Student: The target is a YbgC/FadM family acyl-CoA thioesterase from Bacillales.

Target sequence: MKENEAATGQEWFTQTLRVRYQETDQMGVVYHANYLTWLEIARTEYIRSKGFTYKTIEDLGLMLPVVGAELKYISPARYDDEITLAARIVEQSPVKLEFGYEVRRQEQLLVTGTTRHVWVNLSWKPVRINREAPDLYRWLQGG

Starting minibinder: GSNLKLDFVKQEDGSYVSRYEDSLGNIYKTVIRRLSDKFWRYVVRMFKNGYRVYMFVVFVGSLEQAIEEADDVVEELVRQQ

This is the structural model for those sequences.
């Protein structure tokens, strides 16, 4: 049991998937844009693992659009690889949320990335979630 | 504030494109597109020896902001090499 790490740091949420033919080019190499789809999958499941969904966030009158993404392509993933997607929150404030990601094949790191998000209401206006949804804000801080 | 200023060329489709090459031969391609009256997107792609090694995508509120931020992103990428 790693009580100190759980109490002091953000833990990665991980899942695996098999690279599909339709995710690759003629040479069996995953299209660069497809990694954005994988990051979305990882983030969605991270949020679910914490007890929320995008649906429950929307029910609170909130949305969390992506306002930026950054990817570093270290080595390609290929058709039929089994990969691990990992996600965690790396920064948050009442108005912003940032996720970090790793894509691996076994021990080999293939891609790293981040996505940046802002909190908005259903009218697409910025909000501060410490005011609008204080329980959600506390949950994101680990609470 | 970047010291590096990318040279953008407006395309027939209304996008703005820049190509910059650093002293090591790395290529930086930036595309700025207007998505709506209020939203712009810039994408910076970095290539080493013909391979795409980095992509940075941001949505911003103006062309001016997109240009200024793209300058900063490319300058930082060049510095890290």
């Amino acid at each position: 049991m790693k009580e100190n790490e759980a109490a002091t740091g953000q833990e990665w949420f991980t899942q695996t998937l098999r690279v599909r033919y339709q995710e690759t080019d003629q040479m069996g190499v995953v299209y660069h844009a497809n990694y954005l789809t994988w990051l979305e999958i990882a983030r969605t499941e991270y949020i679910r693992s914490k007890g929320f969904t995008y649906k429950t966030i929307e029910d609170l009158g909130l949305m969390l659009p992506v306002v930026g993404a950054e990817l570093k392509y270290i080595s390609p993933a290929r058709y039929d690889d089994e990969i691990t997607l990992a996600a965690r929150i790396v920064e948050q404030s009442p108005v912003k949320l940032e996720f970090g990601y790793e894509v691996r094949r076994q021990e080999q790191l293939l891609v790293t990335g981040t996505t940046r998000h802002v909190w908005v209401n259903l009218s697409w206006k910025p909000v501060r979630i410490n005011r609008e949804a204080p329980d959600l804000y506390r949950w994101l801080q680990g609470g | 504030g970047s010291n590096l200023k990318l040279d953008f060329v407006k395309q027939e489709d209304g996008s703005y494109v820049s190509r910059y090459e650093d002293s090591l031969g790395n290529i930086y391609k930036t595309v700025i597109r207007r998505l709506s009256d209020k939203f712009w997107r810039y994408v910076v792609r970095m290539f080493k020896n013909g391979y795409r090694v980095y992509m940075f995508v941001v949505f911003v509120g103006s062309l001016e902001q997109a240009i200024e931020e793209a300058d900063d992103v490319v300058e930082e990428l060049v510095r890290q090499q």

Every structure and binding effect discussed here is predicted by computation, not measured.

What happens when the binder's phenylalanine 56 goes to aspartate and phenylalanine 59 to tyrosine?

Tutor: This design badly underperforms the start, our baseline, in silico. Originally, Phe56 rests against the target's Glu70, while Phe59 touches the target's Val67 and hydrogen bonds to its backbone. Afterward, the binder has no reliable placement. Aspartate may repel Glu70, but either swap could be responsible.

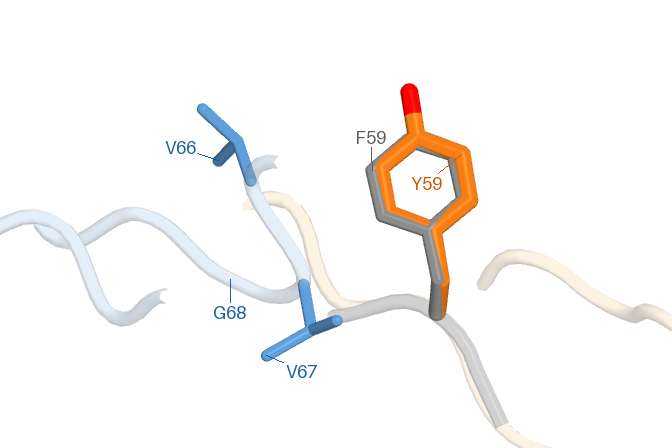
Phenylalanine 59 to tyrosine, overlaid on the baseline pose, with the old side chain gray, the new one orange and target Val66, Val67 and Gly68 blue. Throughout, dashed lines are the polar contacts of just the one model drawn; the discussion ignores those that don't recur across predictions.

Student: What about the binder's valine 53 to isoleucine?

Tutor: Predicted binding is about the same, so the baseline stays. Both residues hydrogen bond to the target's Tyr73 backbone to backbone, which may explain the tolerance. The binder's Tyr54 loses its contacts with the target's Glu70 at no evident cost.

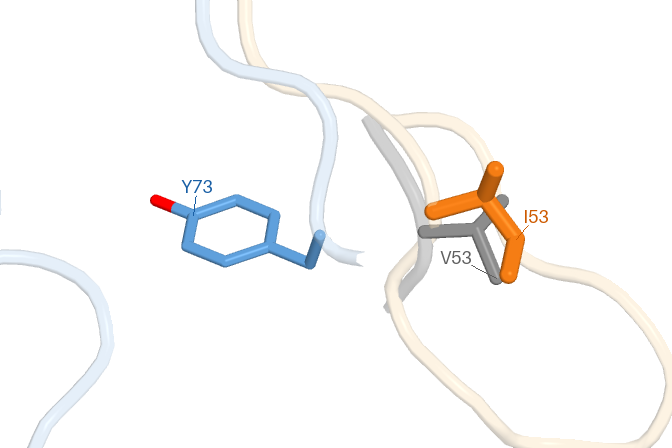
Valine 53 to isoleucine, beside target Tyr73.

Student: And tyrosine 54 to isoleucine with valine 58 to leucine?

Tutor: That design is predicted to bind far more weakly. The baseline's Tyr54 hydrogen bonds to the target's Glu70 and lies against both it and Lys72, whereas Val58 only grazes the target. With both swaps, no dependable complex emerges. Losing the ring is the likelier cause, though this pair cannot establish that.

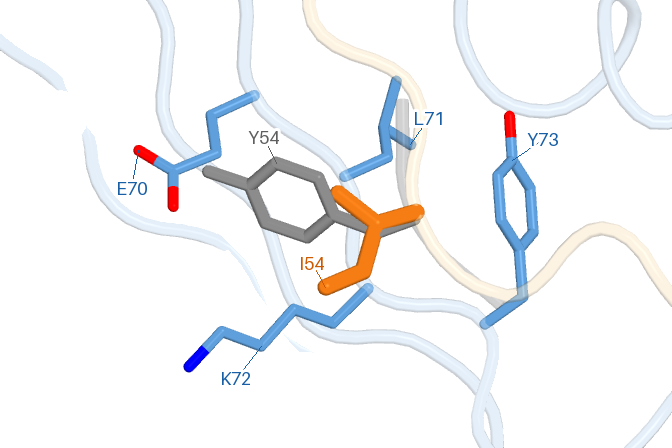
Tyrosine 54 to isoleucine, overlaid on the baseline pose near target Glu70 and Lys72.

Student: How does tyrosine 54 to histidine fare alone?

Tutor: It underperforms by a wide margin in silico, leaving the binder's position uncertain. Histidine's smaller, more polar ring probably cannot replace tyrosine across the target's Glu70 and Lys72.

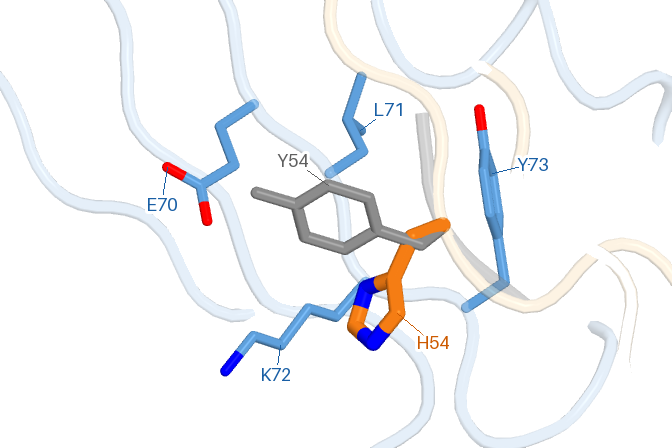
Tyrosine 54 to histidine, overlaid on the baseline pose near target Glu70 and Lys72.

Student: What about valine 53 to tyrosine with methionine 55 to asparagine?

Tutor: Much weaker binding is predicted. The baseline's Met55 nestles against the target's Leu36 and Tyr73 and shares a backbone hydrogen bond with Leu71. The new design finds no convincing fit. Short, polar asparagine plausibly suits that greasy patch poorly, although the bulkier residue at 53 may contribute.

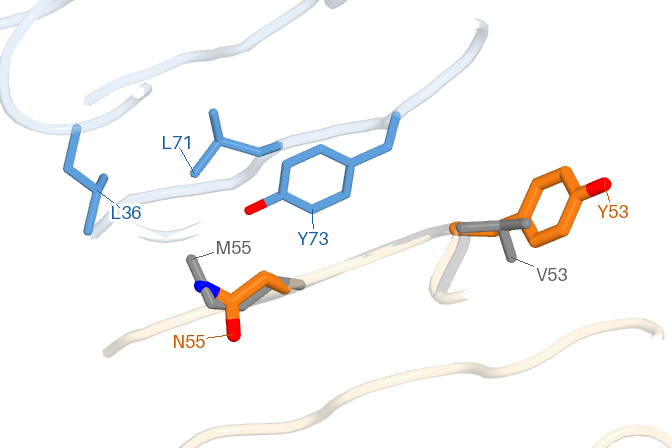
Methionine 55 to asparagine and valine 53 to tyrosine, overlaid on the baseline pose near target Leu36, Leu71 and Tyr73.

Student: And phenylalanine 56 to lysine?

Tutor: This design is predicted to bind far more tightly and becomes the baseline. Both side chains lie against the target's Glu70. Lysine keeps that contact and brings a positive charge near the acid, which probably explains the gain, although no salt bridge appears in this model.

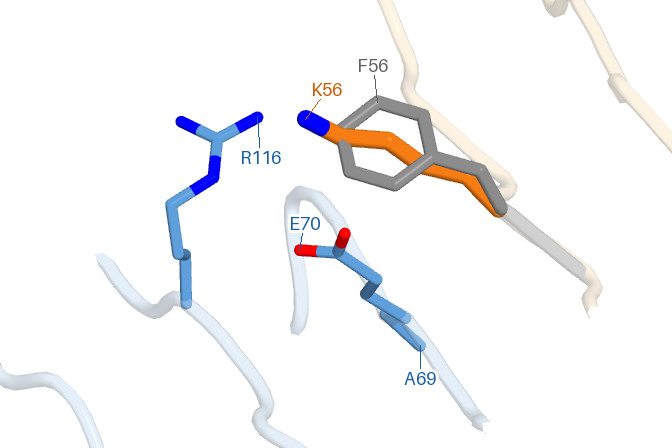
Phenylalanine 56 to lysine, with target Ala69, Glu70 and Arg116.

Student: What does methionine 55 to leucine do?

Tutor: It performs about like the baseline in silico, so methionine stays. Leucine keeps the backbone bond to the target's Leu71 and the contact with Tyr73, while leaning on Leu71 instead of Leu36. Another hydrophobic side chain apparently serves here.

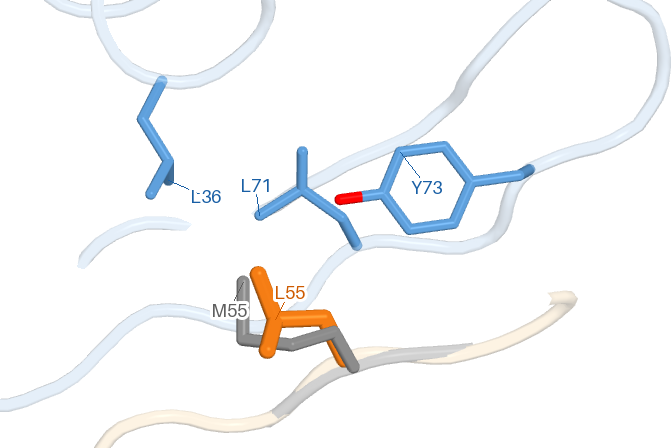
Methionine 55 to leucine, with target Leu36, Leu71 and Tyr73.

Student: And lysine 56 to tyrosine?

Tutor: The design underperforms in silico. Tyrosine still touches the target's Glu70 but is uncharged, like the original phenylalanine. That supports the idea that lysine's advantage comes from its charge.

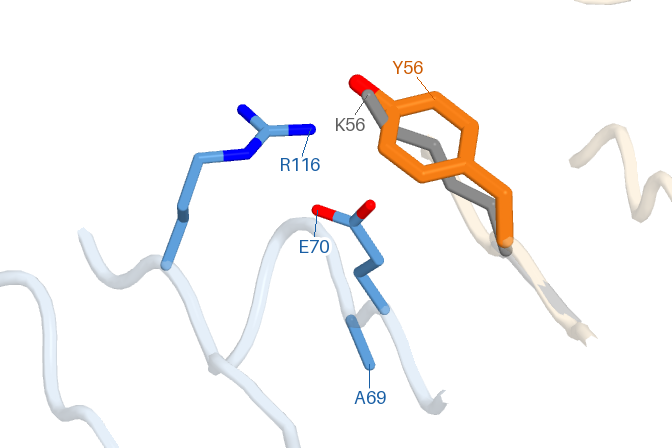
Lysine 56 to tyrosine, with target Ala69, Glu70 and Arg116.

Student: How about arginine 52 to glutamate with valine 58 to isoleucine?

Tutor: Predicted binding hardly moves, and neither swap is kept. Like arginine, Glu52 sits against the target's His32 and Tyr73, and it adds a hydrogen bond to His32. Ile58, like valine, only brushes the target's Val67, Gly68 and Arg116. Position 52 seems not to require a positive charge.

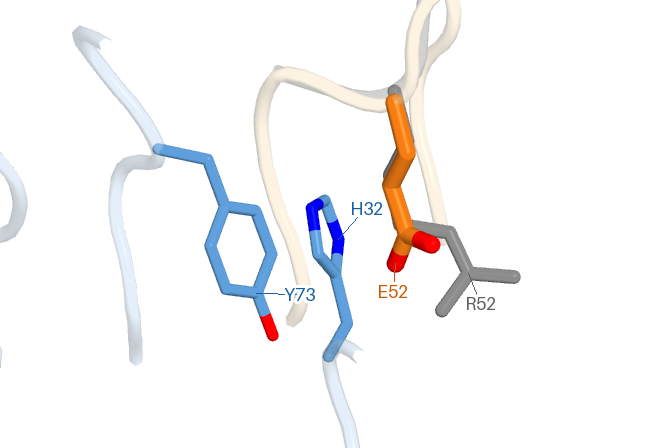
Arginine 52 to glutamate, with target His32 and Tyr73.

Student: What about arginine 45 to valine with phenylalanine 59 to isoleucine?

Tutor: This design outperforms the baseline in silico, and both swaps carry forward. Position 45, on the binder strand preceding the interface strand, has no consistent target contact before or after. Ile59 keeps the backbone bond to the target's Val67 but lacks phenylalanine's packing in this model. Elsewhere, binder Arg52 gains a hydrogen bond to target His32, binder Met55 reaches target Leu71, and binder Tyr54 leaves target Lys72. These shifts do not clearly explain the gain, and neither swap can take the credit alone.

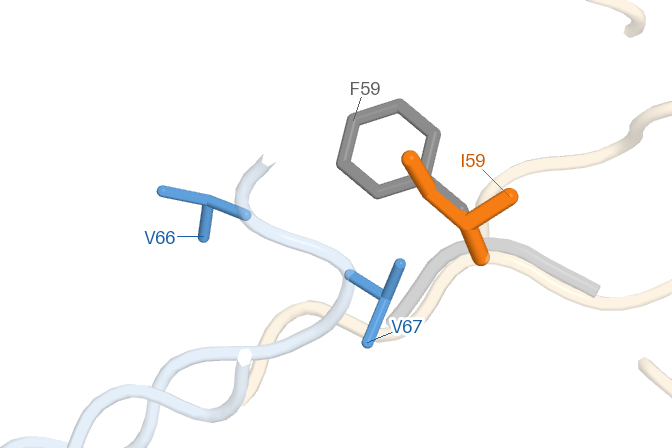
Phenylalanine 59 to isoleucine, with target Val66 and Val67.

Student: And valine 57 to phenylalanine?

Tutor: Tighter binding is predicted, making this the baseline. Valine offers only a backbone hydrogen bond to the target's Ala69. Phenylalanine keeps it and spreads over Val66, Gly68 and Ala69, although binder Met55 stops packing against target Leu71. Glycine and alanine are small, so they probably leave room that a broad ring can fill.

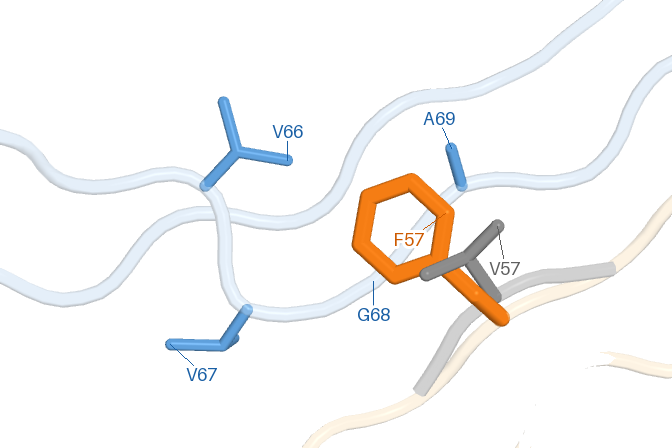
Valine 57 to phenylalanine, with target Val66 through Ala69.

Student: What happens with arginine 52 to leucine and phenylalanine 57 to glutamate?

Tutor: The pair is predicted to bind more weakly. Leu52 still touches the target's His32 and Tyr73 but loses the hydrogen bond to His32. Glu57 retains only the backbone bond to the target's Ala69. Losing the ring's packing is the likelier explanation, though the swaps are not separated.

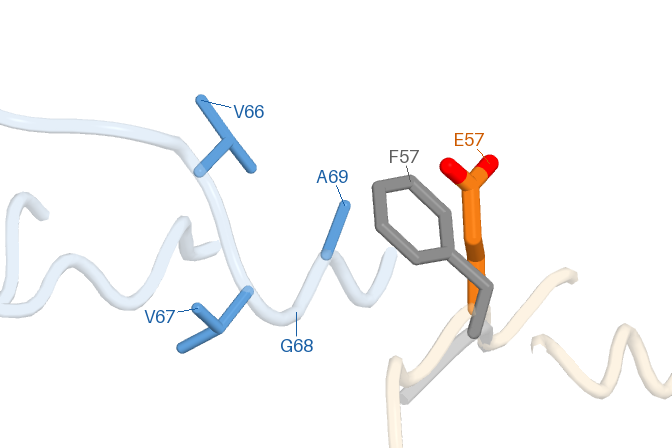
Phenylalanine 57 to glutamate, with target Val66 through Ala69.

Student: And lysine 38 to tyrosine with isoleucine 59 to valine?

Tutor: In silico it is roughly a tie, so the baseline holds. Lys38, in a binder loop, sits near the target's similarly charged Lys125; tyrosine removes that pairing but makes no lasting contact. Val59 has the same backbone bond and packing with the target's Val67 that Ile59 shows in the current baseline.

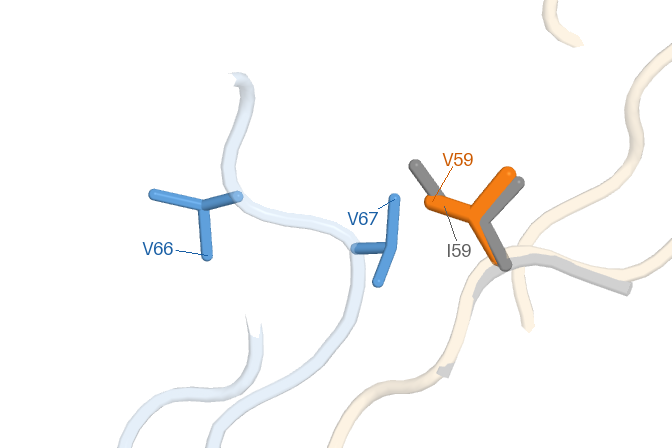
Isoleucine 59 to valine, with target Val66 and Val67.

Student: How does phenylalanine 57 to tryptophan compare?

Tutor: It is predicted to bind about as tightly, and phenylalanine stays. Tryptophan preserves the backbone bond and covers the same target residues, plus Val67. Phenylalanine may already supply most of the useful coverage.

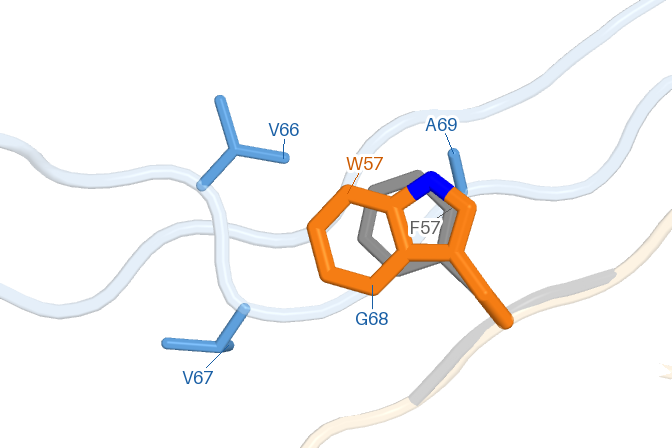
Phenylalanine 57 to tryptophan, with target Val66 through Ala69.

Student: And isoleucine 59 to methionine?

Tutor: This design comes out level in silico and is not adopted. Methionine keeps both the backbone bond and the packing with the target's Val67, suggesting latitude in side chain shape. Binder Val58 also settles against target Arg116, without apparent benefit.

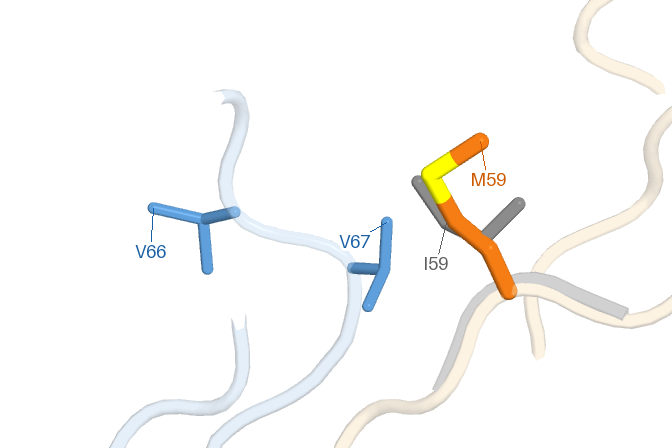
Isoleucine 59 to methionine, with target Val66 and Val67.

Student: What about tyrosine 54 to aspartate?

Tutor: It underperforms the baseline in silico. Tyrosine's hydrogen bond and packing with the target's Glu70 give way to two neighboring negative charges. Aspartate does form a salt bridge with the target's Lys72, but that apparently fails to compensate.

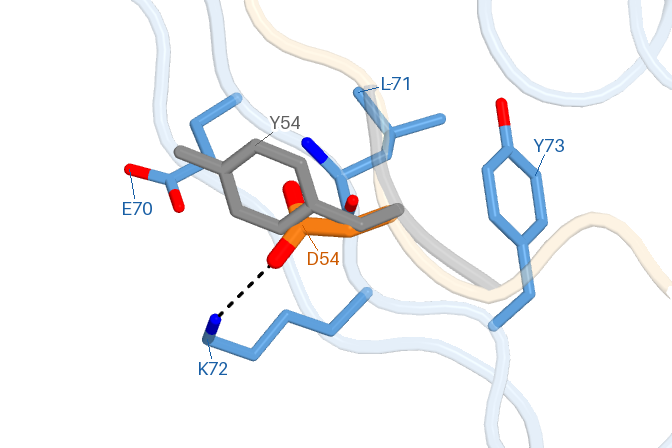
Tyrosine 54 to aspartate, with target Glu70 and Lys72.

Student: And arginine 52 to alanine with valine 58 to glutamate?

Tutor: Predicted binding is essentially unchanged, so the baseline remains. Ala52 touches the target's His32 and Tyr73 without arginine's hydrogen bond, while Glu58 gains a salt bridge to the target's Arg116. Binder Val45 and Phe47 now meet target His32, and binder Tyr51 meets target Met27, but binder Lys56 slips off target Glu70. Gains and losses may cancel.

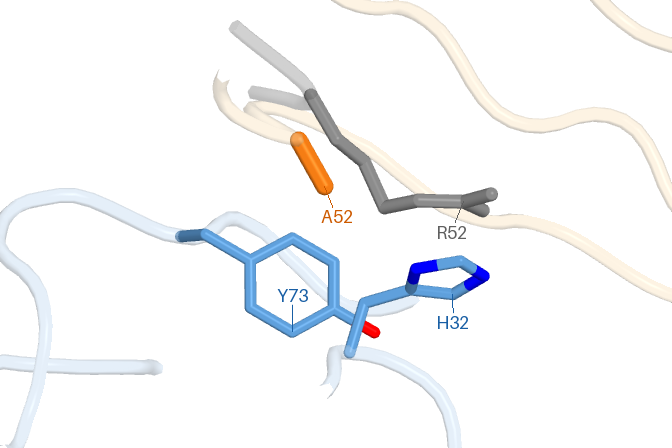
Arginine 52 to alanine, with target His32 and Tyr73.

Student: How about lysine 38 to tyrosine with tyrosine 54 to phenylalanine?

Tutor: The design roughly matches the baseline in silico, and neither swap is kept. Tyr38 again finds no stable partner. Phe54 loses the hydrogen bond to the target's Glu70 but still lies against it, and binder Lys56 gains a salt bridge to that glutamate. The ring at 54 seems to matter more than its hydroxyl.

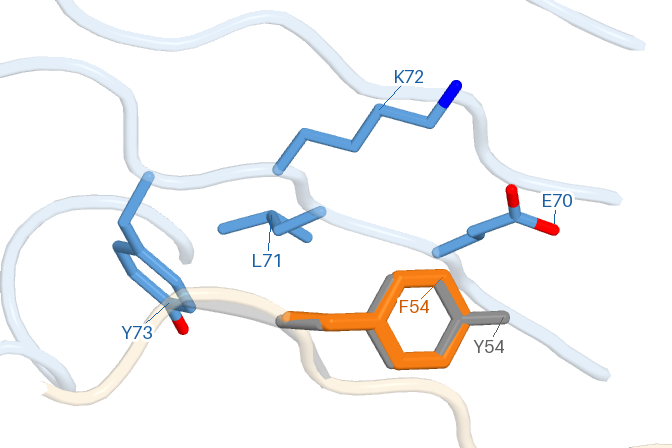
Tyrosine 54 to phenylalanine, with target Glu70 and Lys72.

Student: And arginine 52 to lysine with tyrosine 54 to threonine?

Tutor: Weaker binding is predicted. Lys52 stays against the target's His32 and Tyr73 but loses the hydrogen bond, while Thr54 gives up tyrosine's hold on the target's Glu70 and merely skims that strand. This fits a need for the ring, although both swaps may contribute.

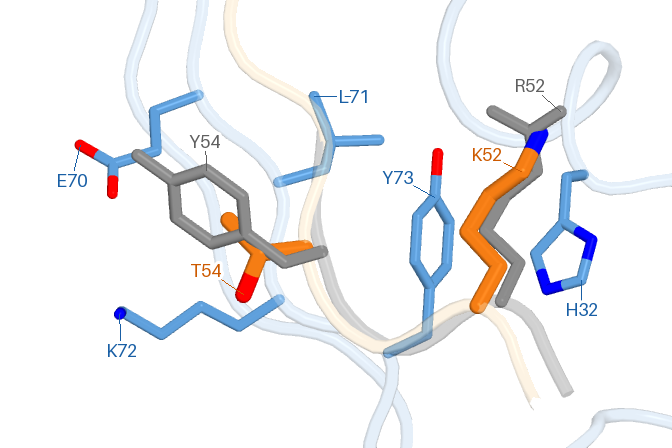
Tyrosine 54 to threonine and arginine 52 to lysine, with target His32 and Glu70 through Tyr73.

Student: Which design is best overall?

Tutor: The one combining phenylalanine 56 to lysine, arginine 45 to valine, phenylalanine 59 to isoleucine and valine 57 to phenylalanine. It is predicted to bind far more tightly than the start, with a confidently modelled interface.

Final sequence: GSNLKLDFVKQEDGSYVSRYEDSLGNIYKTVIRRLSDKFWRYVVVMFKNGYRVYMKFVIVGSLEQAIEEADDVVEELVRQQ

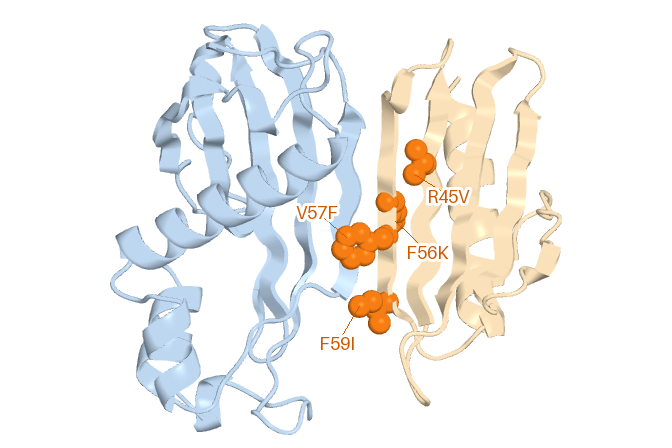
The whole final complex, with the target pale blue, the binder pale orange and side chains that differ from the start as orange spheres.

Student: What does this target want from a binder?

Tutor: The predictions favor a strand whose positions 53, 55, 57 and 59 pair through backbone hydrogen bonds with the target's Tyr73, Leu71, Ala69 and Val67. Along it, they favor lysine at 56 and tyrosine or phenylalanine at 54, both beside the target's Glu70. Position 55 suits methionine or leucine against the target's Tyr73, and 57 suits a large aromatic over the target's Val66, Gly68 and Ala69.

Binder positions 52 and 58 appear more permissive, and 59 accepts isoleucine, valine or methionine. The predictions argue against small or acidic residues or histidine at 54, and against uncharged rings at 56. Less certainly, since the evidence comes from paired swaps, they also discourage asparagine at 55 and acids at 56 or 57.